Scientist: The target is shikimate kinase: MSKRYEKIFLIGMPGCGKTTMGKVLAKELKYNFYDMDDYIEEMSGKTIKEIFSKSEEHFRDLETEACKHLNKKRRSVISTGGGVIKRDENIDIIKENSLVVFINRPVEKIIEDVDINSRPLLQGGKERLYNLYNERIYKYKKAADIEIINEGFIRDTIDSIKREVKGKIKE

The starting minibinder is: QEKALKQVLDLFEYFLERYLNRKLNVEEVEEYYKVFKNIIEENGLDSEEAKEILEVVEEMIKAMKEEEKKQ

Co-folded model of the target and the binder:
């Protein structure tokens, strides 16, 4: 029996384009858009920097609460932070009533975007991105209902997401 | 030390996501630098990873300030 969802959660690496594409996707689907990190700041009344300066665990607790709140939203596209998959509880919450889309942008493409914008990473920053990818790729793939490769033009990737979600979400 | 290093690495990951998404101006990046430095110094963290994070953020600040001078 096919279930049609009213929510799309976008997951993926830092720099994979979740927020940018999420905004465009939401507009074209006539859905609301939420950025989870912005939502955490609104919900807590503090910046993420302030939250993290106290403890990483406190941030993760607020991230889990944000998952619970956003899971109640209707007709929405939600972009997540790269670390949302660190707690299995978060995955369980978002998958209960949402379609989870993994935007897989190869790390080399993320690095190219930074170089093109004249904001080069040191070798340490590049190495960090590769380490994050290696640590997380299985969790992203396991959590996702749909995996979309983002190798090039944003328009092509958005069109691919729209094709894959067709028939799985409510109009 | 392990707890402090984890805190710095996780914060850097969050910072990097915002930096790559162009959500930060140079003043905000400088604020992150101070937070990284404070955590590192308060905990006596002497790892190569912590040093690399400070260097990376310093270079990002330098690059952003050079971009501003061109305007």
């Amino acid at each position: 029996m096919s279930k049609r969802y009213e929510k799309i959660f976008l997951i993926g690496m830092p720099g994979c384009g979740k927020t940018t594409m999420g905004k465009v996707l939401a507009k074209e689907l006539k859905y609301n858009f939420y950025d989870m990190d912005d939502y955490i700041e609104e919900m807590s009344g503090k910046t993420i920097k302030e939250i993290f300066s106290k403890s990483e665990e406190h941030f993760r607790d607020l991230e889990t609460e944000a998952c619970k709140h956003l899971n109640k939203k209707r007709r929405s596209v939600i972009s997540t932070g790269g670390g949302v998959i660190k707690r299995d509880e978060n995955i369980d919450i978002i998958k209960e009533n949402s379609l989870v889309v993994f935007i897989n942008r190869p790390v080399e493409k993320i690095i190219e975007d930074v170089d093109i914008n004249s904001r080069p990473l040191l070798q340490g920053g590049k190495e960090r991105l590769y380490n994050l990818y290696n640590e997380r790729i299985y969790k992203y793939k396991k959590a996702a209902d749909i995996e979309i490769i983002n190798e090039g033009f944003i328009r092509d990737t958005i069109d691919s997401i729209k094709r894959e979600v067709k028939g799985k979400i409510k109009e | 030390q392990e707890k402090a290093l984890k805190q710095v690495l996780d914060l850097f990951e969050y910072f990097l996501e915002r930096y790559l998404n162009r959500k930060l101006n140079v003043e905000e990046v400088e604020e992150y630098y101070k937070v990284f430095k404070n955590i590192i110094e308060e905990n006596g963290l002497d790892s190569e990873e912590a040093k690399e994070i400070l260097e990376v953020v310093e270079e990002m600040i330098k690059a952003m300030k050079e971009e501003e001078k061109k305007q």

Colleague: All structures and binding effects here are computed, not measured.

Scientist: What happens with glutamate in place of the binder's Val56?

Colleague: That variant is expected to be a stronger binder and becomes the reference, the design we build on and compare against. Valine, in the binder's third helix, only touches the target's Leu122. Glutamate lies against both Leu121 and Leu122 and hydrogen bonds to the backbone of Leu122 and Gly125. The gain probably comes from its longer reach and polar tip.

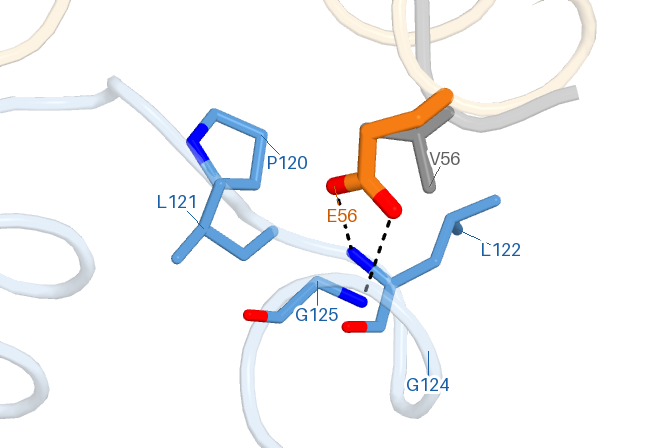
Glutamate in place of Val56 near the target's Leu121, Leu122 and Gly125, with the old side chain gray, the new one orange and target residues blue. Only one of the repeated predictions is pictured each time, with dashes for its possible hydrogen bonds; the text counts only contacts that most of the models share.

Scientist: How about tyrosine in place of Glu17, threonine in place of Arg22, tryptophan in place of Glu56 and aspartate in place of Glu67?

Colleague: We expect a weaker binder. Tyr17, in the first helix, gives up a salt bridge to the target's Lys18, and the shorter Asp67 loses one to Arg119. Thr22, in a loop, hydrogen bonds to Arg119 instead of Asn117, while Trp56 bonds to Leu121 instead of Leu122 and Gly125. No single substitution can be blamed.

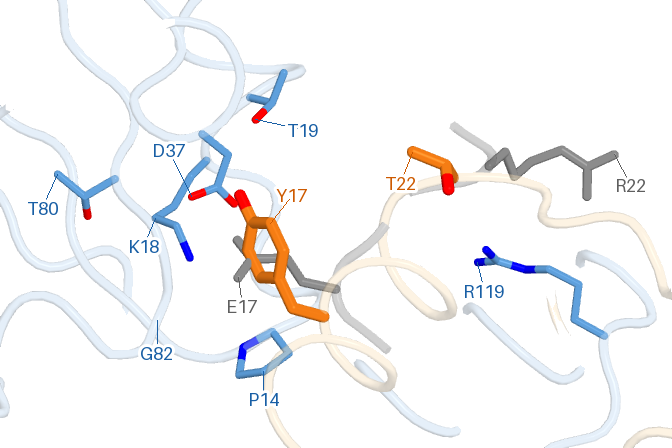
Tyrosine in place of Glu17 and threonine in place of Arg22, with the target's Pro14, Lys18 and Arg119.

Scientist: And phenylalanine in place of Leu9, lysine in place of Glu13, tyrosine in place of Glu55 and glutamine in place of Glu67?

Colleague: A much weaker binder is expected, with no reliable placement on the target. In the reference, Glu13 pairs with the target's Arg136 and Glu67 with Arg119, while the other two positions contribute little contact. Putting lysine opposite an arginine is a plausible culprit, though it isn't tested alone.

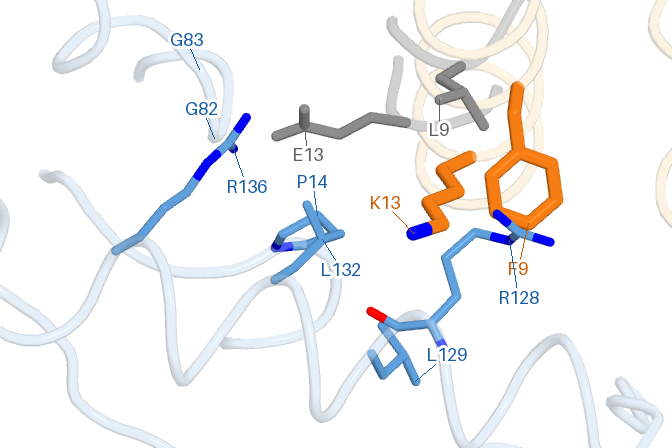
Lysine in place of Glu13 and phenylalanine in place of Leu9, laid onto the reference pose near the target's Arg128 and Arg136.

Scientist: What about alanine in place of Glu59?

Colleague: Predicted binding is about the same, so the reference stays. Either side chain rests against the target's Leu122 from the third helix, suggesting that this contact needs no charge.

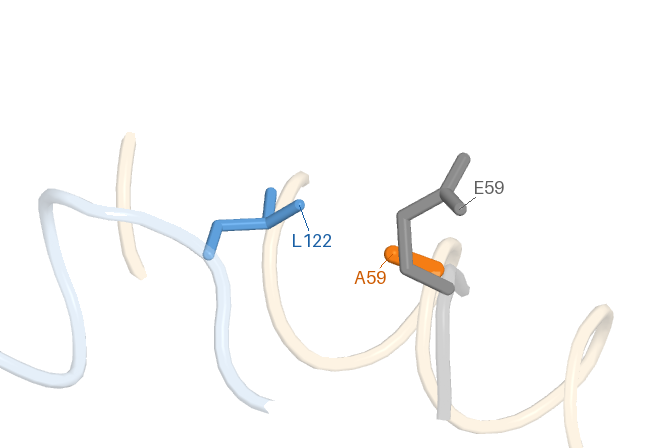
Alanine in place of Glu59, with the target's Leu122.

Scientist: What does glycine in place of Asp10 do?

Colleague: It gives an expected stronger binder, and we carry it forward. The aspartate, in the first helix, forms a salt bridge with the target's Lys86 but also sits against the target's negatively charged Glu56. Glycine merely grazes Phe52, and the binder's Gln7 and Leu11 gain contacts with the target's Ser55 and Lys49. Relief of repulsion or crowding may outweigh the lost salt bridge.

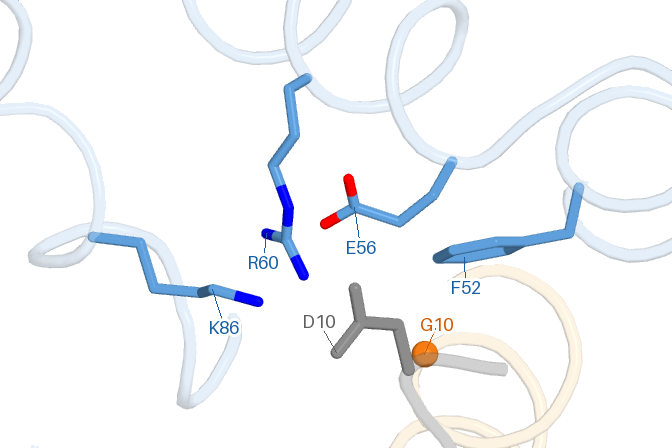
Glycine in place of Asp10, with the target's Phe52, Glu56 and Lys86.

Scientist: Suppose we put glycine in place of Arg22 and isoleucine in place of Met60.

Colleague: Little change in binding is expected, and neither is kept. The loop loses a hydrogen bond to the target's Asn117, but also sheds a positive charge close to Arg119, so the effects may cancel. Position 60 hardly reaches the target with either side chain.

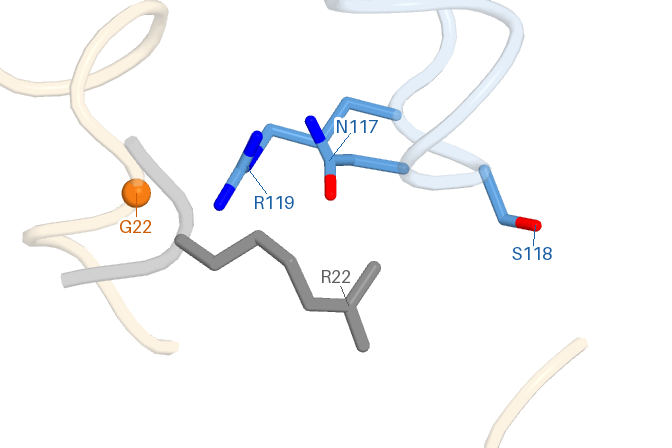
Glycine in place of Arg22, with the target's Asn117, Ser118 and Arg119.

Scientist: And phenylalanine in place of Leu16, with histidine in place of Glu56?

Colleague: This pair is expected to make a weaker binder. Phe16 sits more closely against the target's Leu121 and Leu129 than leucine does, but His56 loses glutamate's backbone hydrogen bonds and only brushes that stretch. The added hydrophobic contact apparently doesn't compensate.

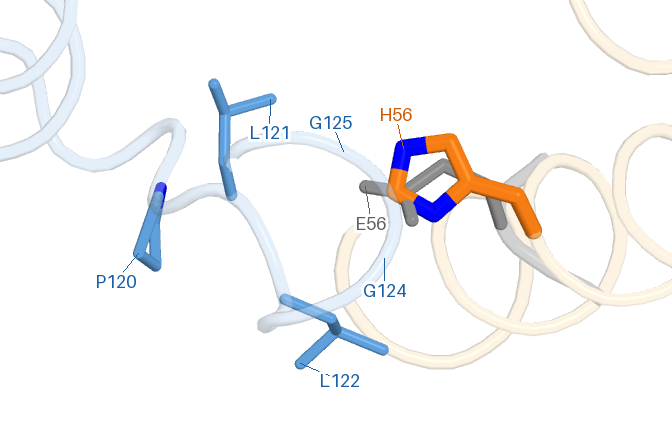
Histidine in place of Glu56, with the target's Leu121, Leu122 and Gly125.

Scientist: What about tyrosine in place of Glu13, tryptophan in place of Tyr32, lysine in place of Glu59 and glutamate in place of Met60?

Colleague: The expectation is a far weaker binder. Tyr13 contacts the target's Arg128 and Leu132 but forfeits the salt bridge to Arg136. Trp32 still leans on Lys49, Lys59 moves from Leu122 to Pro120, and Glu60 gains a salt bridge to Arg119. Both variants that replace Glu13 fare badly, which suggests its charge matters, though each carries other substitutions.

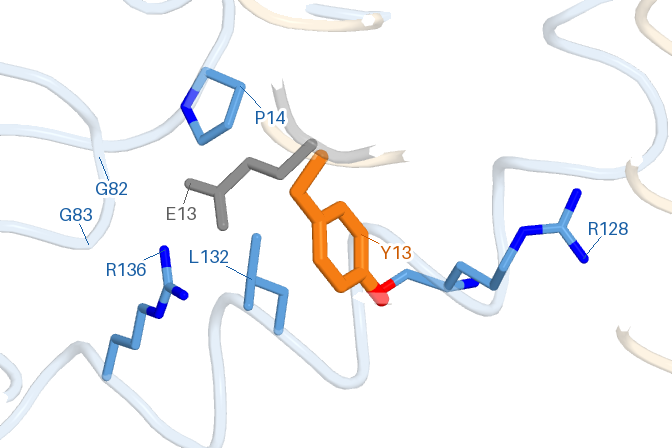
Tyrosine in place of Glu13, with the target's Arg128, Leu132 and Arg136.

Scientist: How does it go with lysine in place of Leu11, serine in place of both Glu49 and Ile53, and glutamine in place of Glu56?

Colleague: The result is an expected weaker binder, and its pose shifts. Lys11 trades hydrophobic contact with the target's Lys49 and Phe52 for a backbone hydrogen bond. The serines hydrogen bond to Arg128, replacing a salt bridge and a nonpolar contact. Gln56 keeps the bond to Leu122 but not to Gly125. The new hydrogen bonds seem a poor exchange overall.

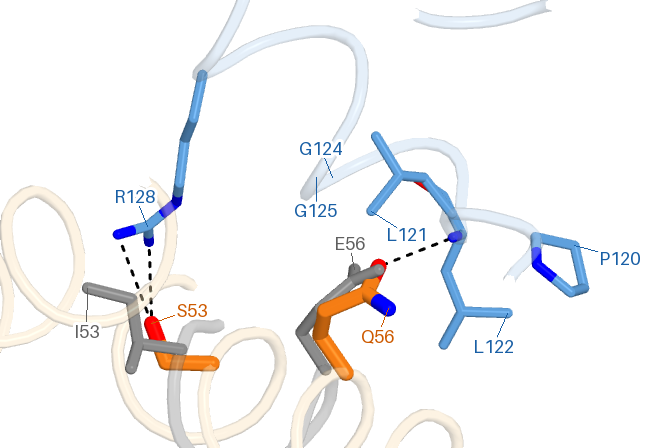
Glutamine in place of Glu56 and serine in place of Ile53, with the target's Leu122, Gly125 and Arg128.

Scientist: Consider aspartate in place of both Gly10 and Glu49, valine in place of Glu56 and alanine in place of Glu67.

Colleague: That is expected to be a much weaker binder. Asp10 forms salt bridges with the target's Arg60 and Lys86 but again sits by its Glu56. Val56 lacks the backbone hydrogen bonds, Ala67 loses Arg119, and Asp49 keeps its pairing with Arg128. Undoing both earlier gains probably explains much of the drop.

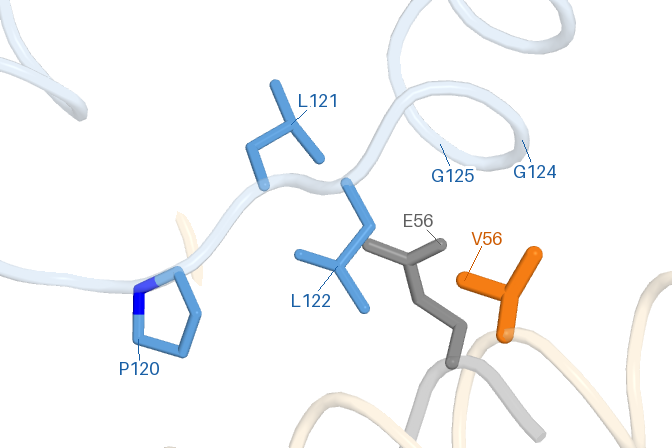
Valine in place of Glu56, with the target's Leu122, Gly124 and Gly125.

Scientist: What about leucine in place of Tyr14 and phenylalanine in place of Glu56?

Colleague: Here we expect a far weaker binder. Leu14 leaves the target's Asp37 and settles against Ile48, Phe52 and Phe59. Phe56 still touches Leu121 and Leu122, but its ring cannot hydrogen bond to their backbone. That fits a preference for glutamate here, although leucine may share the blame.

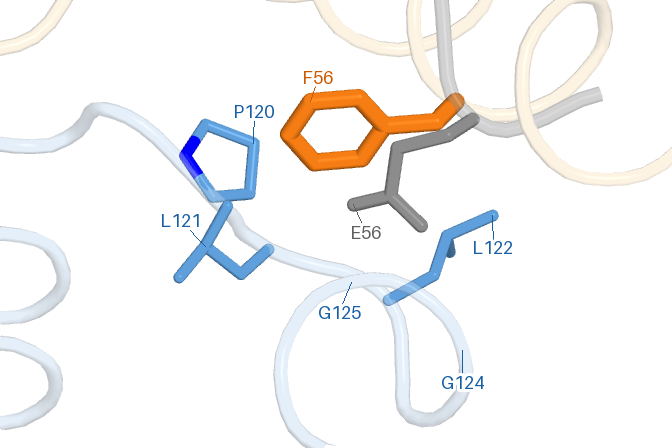
Phenylalanine in place of Glu56, with the target's Leu121, Leu122 and Gly125.

Scientist: And tryptophan in place of Glu55?

Colleague: It is expected to be a weaker binder. The ring rests on the target's Leu122, which glutamate scarcely reaches, but the binder's Lys6 and Leu11 lose contacts with the target's Glu56 and Lys49. Bulk on the third helix may unsettle the first, though the contacts don't establish that.

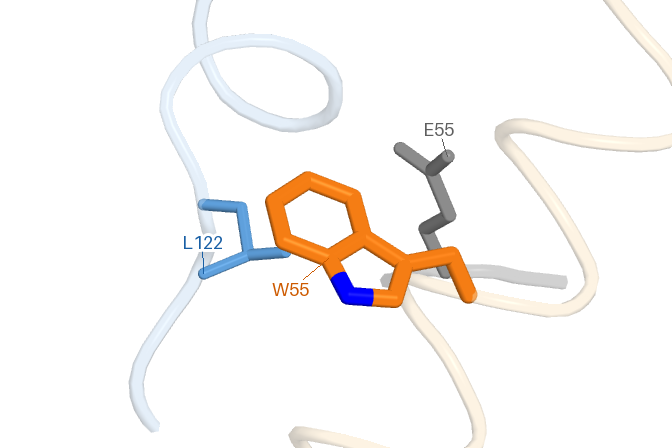
Tryptophan in place of Glu55, with the target's Leu122.

Scientist: What happens with serine in place of Tyr32?

Colleague: A weaker binder is the expected outcome. From the second helix, tyrosine lies against the target's Lys49, whose long hydrocarbon stem suits an aromatic ring. Serine makes no lasting contact, presumably because it is too short.

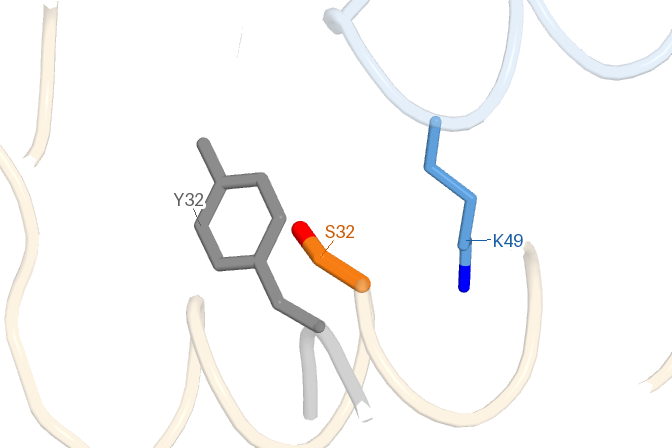
Serine in place of Tyr32, with the target's Lys49.

Scientist: How about aspartate in place of Glu17 and isoleucine in place of Leu20?

Colleague: Together they give an expected stronger binder, our new reference. Asp17 stays against the target's Pro14 and exchanges the Lys18 salt bridge for a hydrogen bond to the Gly15 backbone. A short carboxylate often suits such a glycine-containing loop. Ile20 keeps the contact with Val114 and adds a backbone hydrogen bond to Asn117. Either substitution could be responsible.

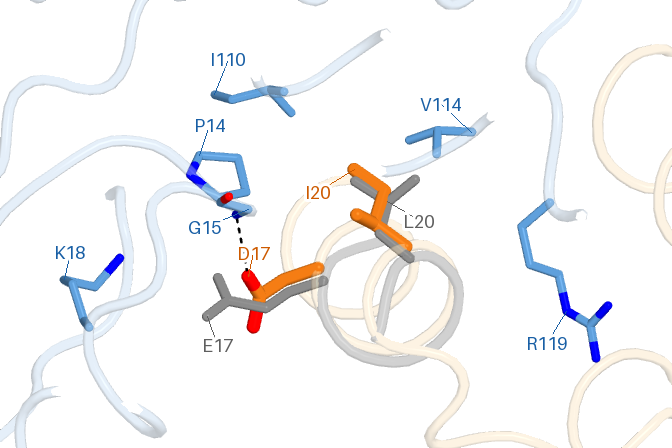
Isoleucine in place of Leu20 and aspartate in place of Glu17, with the target's Pro14, Gly15, Lys18 and Val114.

Scientist: And tyrosine in place of Gln7?

Colleague: That makes for an expected much weaker binder. Glutamine, early in the first helix, hydrogen bonds to the backbone of the target's Phe52 and Ser53 and touches Ser55. Tyrosine keeps those bonds and adds one to Lys54, but leaves Ser55. Elsewhere, the binder's Lys6, Glu13 and Ile20 lose contacts. The ring may displace the helix, but the local contacts don't explain so large a loss.

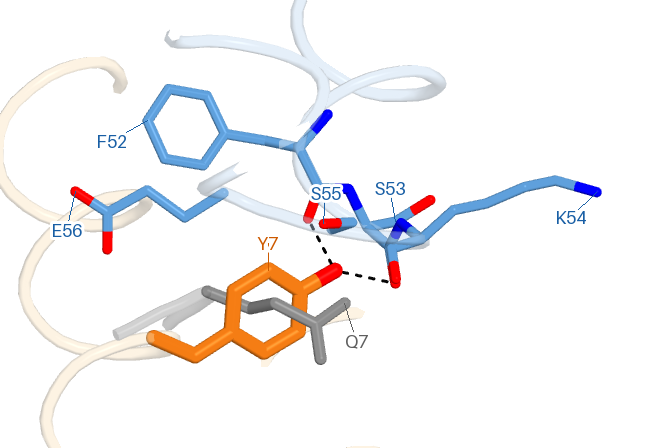
Tyrosine in place of Gln7, with the target's Phe52, Ser53, Lys54 and Ser55.

Scientist: What about arginine in place of Lys6, tyrosine in place of Phe12, and valine in place of both Tyr14 and Ile20?

Colleague: This variant is expected to be a stronger binder, and all four are kept. Arg6 adds a salt bridge to the target's Glu56. Tyr12 stays against Arg128, Val14 keeps Asp37 and Ile48, and Val20 nestles against Gly15, Asp113 and Val114. The binder's Arg18 also gains salt bridges to Asp38 and Glu41. Smaller side chains may let the helix sit closer, but the credit belongs to the set.

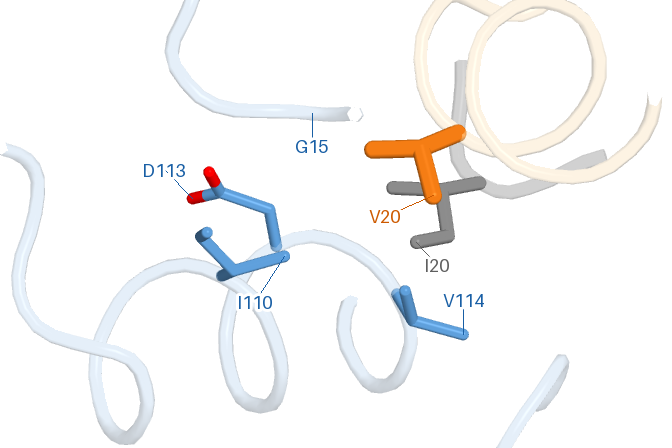
Valine in place of Ile20, with the target's Gly15, Asp113 and Val114.

Scientist: Which design comes out best overall?

Colleague: That last one, expected to be a far stronger binder than the start. It carries Arg6, Gly10, Tyr12, Val14, Asp17, Val20 and Glu56, and its modelled interface is confident.

Its sequence is: QEKALRQVLGLYEVFLDRYVNRKLNVEEVEEYYKVFKNIIEENGLDSEEAKEILEEVEEMIKAMKEEEKKQ

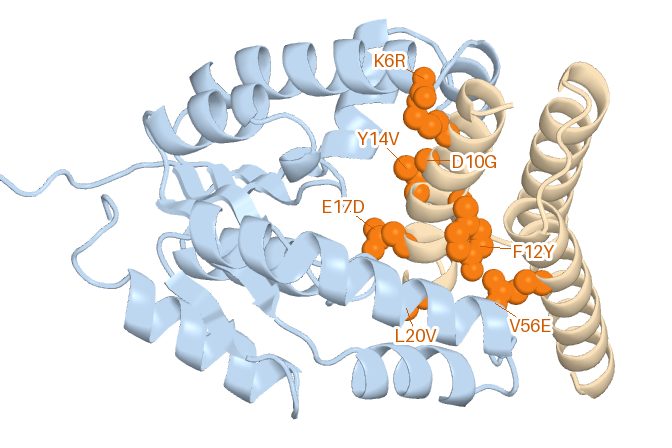
The whole final complex, with the target pale blue, the binder pale orange and side chains that differ from the start as orange spheres.

Scientist: So what does this target want from a binder?

Colleague: The predictions favor a first helix with matched charges: Arg6 against the target's Glu56, Glu13 against Arg136, and Arg18 against Asp38 and Glu41. They favor glycine over aspartate at binder position 10, Gln7 by the target's Phe52 backbone, and a hydrophobic Leu11 against Ile48, Lys49 and Phe52. Compact Val14, Asp17 and Val20 also suit this face, though they are only tested in combinations.

On the second helix, the predictions favor a large ring such as Tyr32 against the target's Lys49. On the third, they favor Glu56 reaching the backbone around Leu122, joined by Glu49 and Glu52 in pairing with the target's Arg128. Binder positions 22, 59 and 60 look more tolerant.

They disfavor bulky rings at binder positions 7 and 55, serine at 32, and combinations that replace Glu13 or Glu56. Extra contact at one position often fails to improve predicted binding when contacts elsewhere slip away.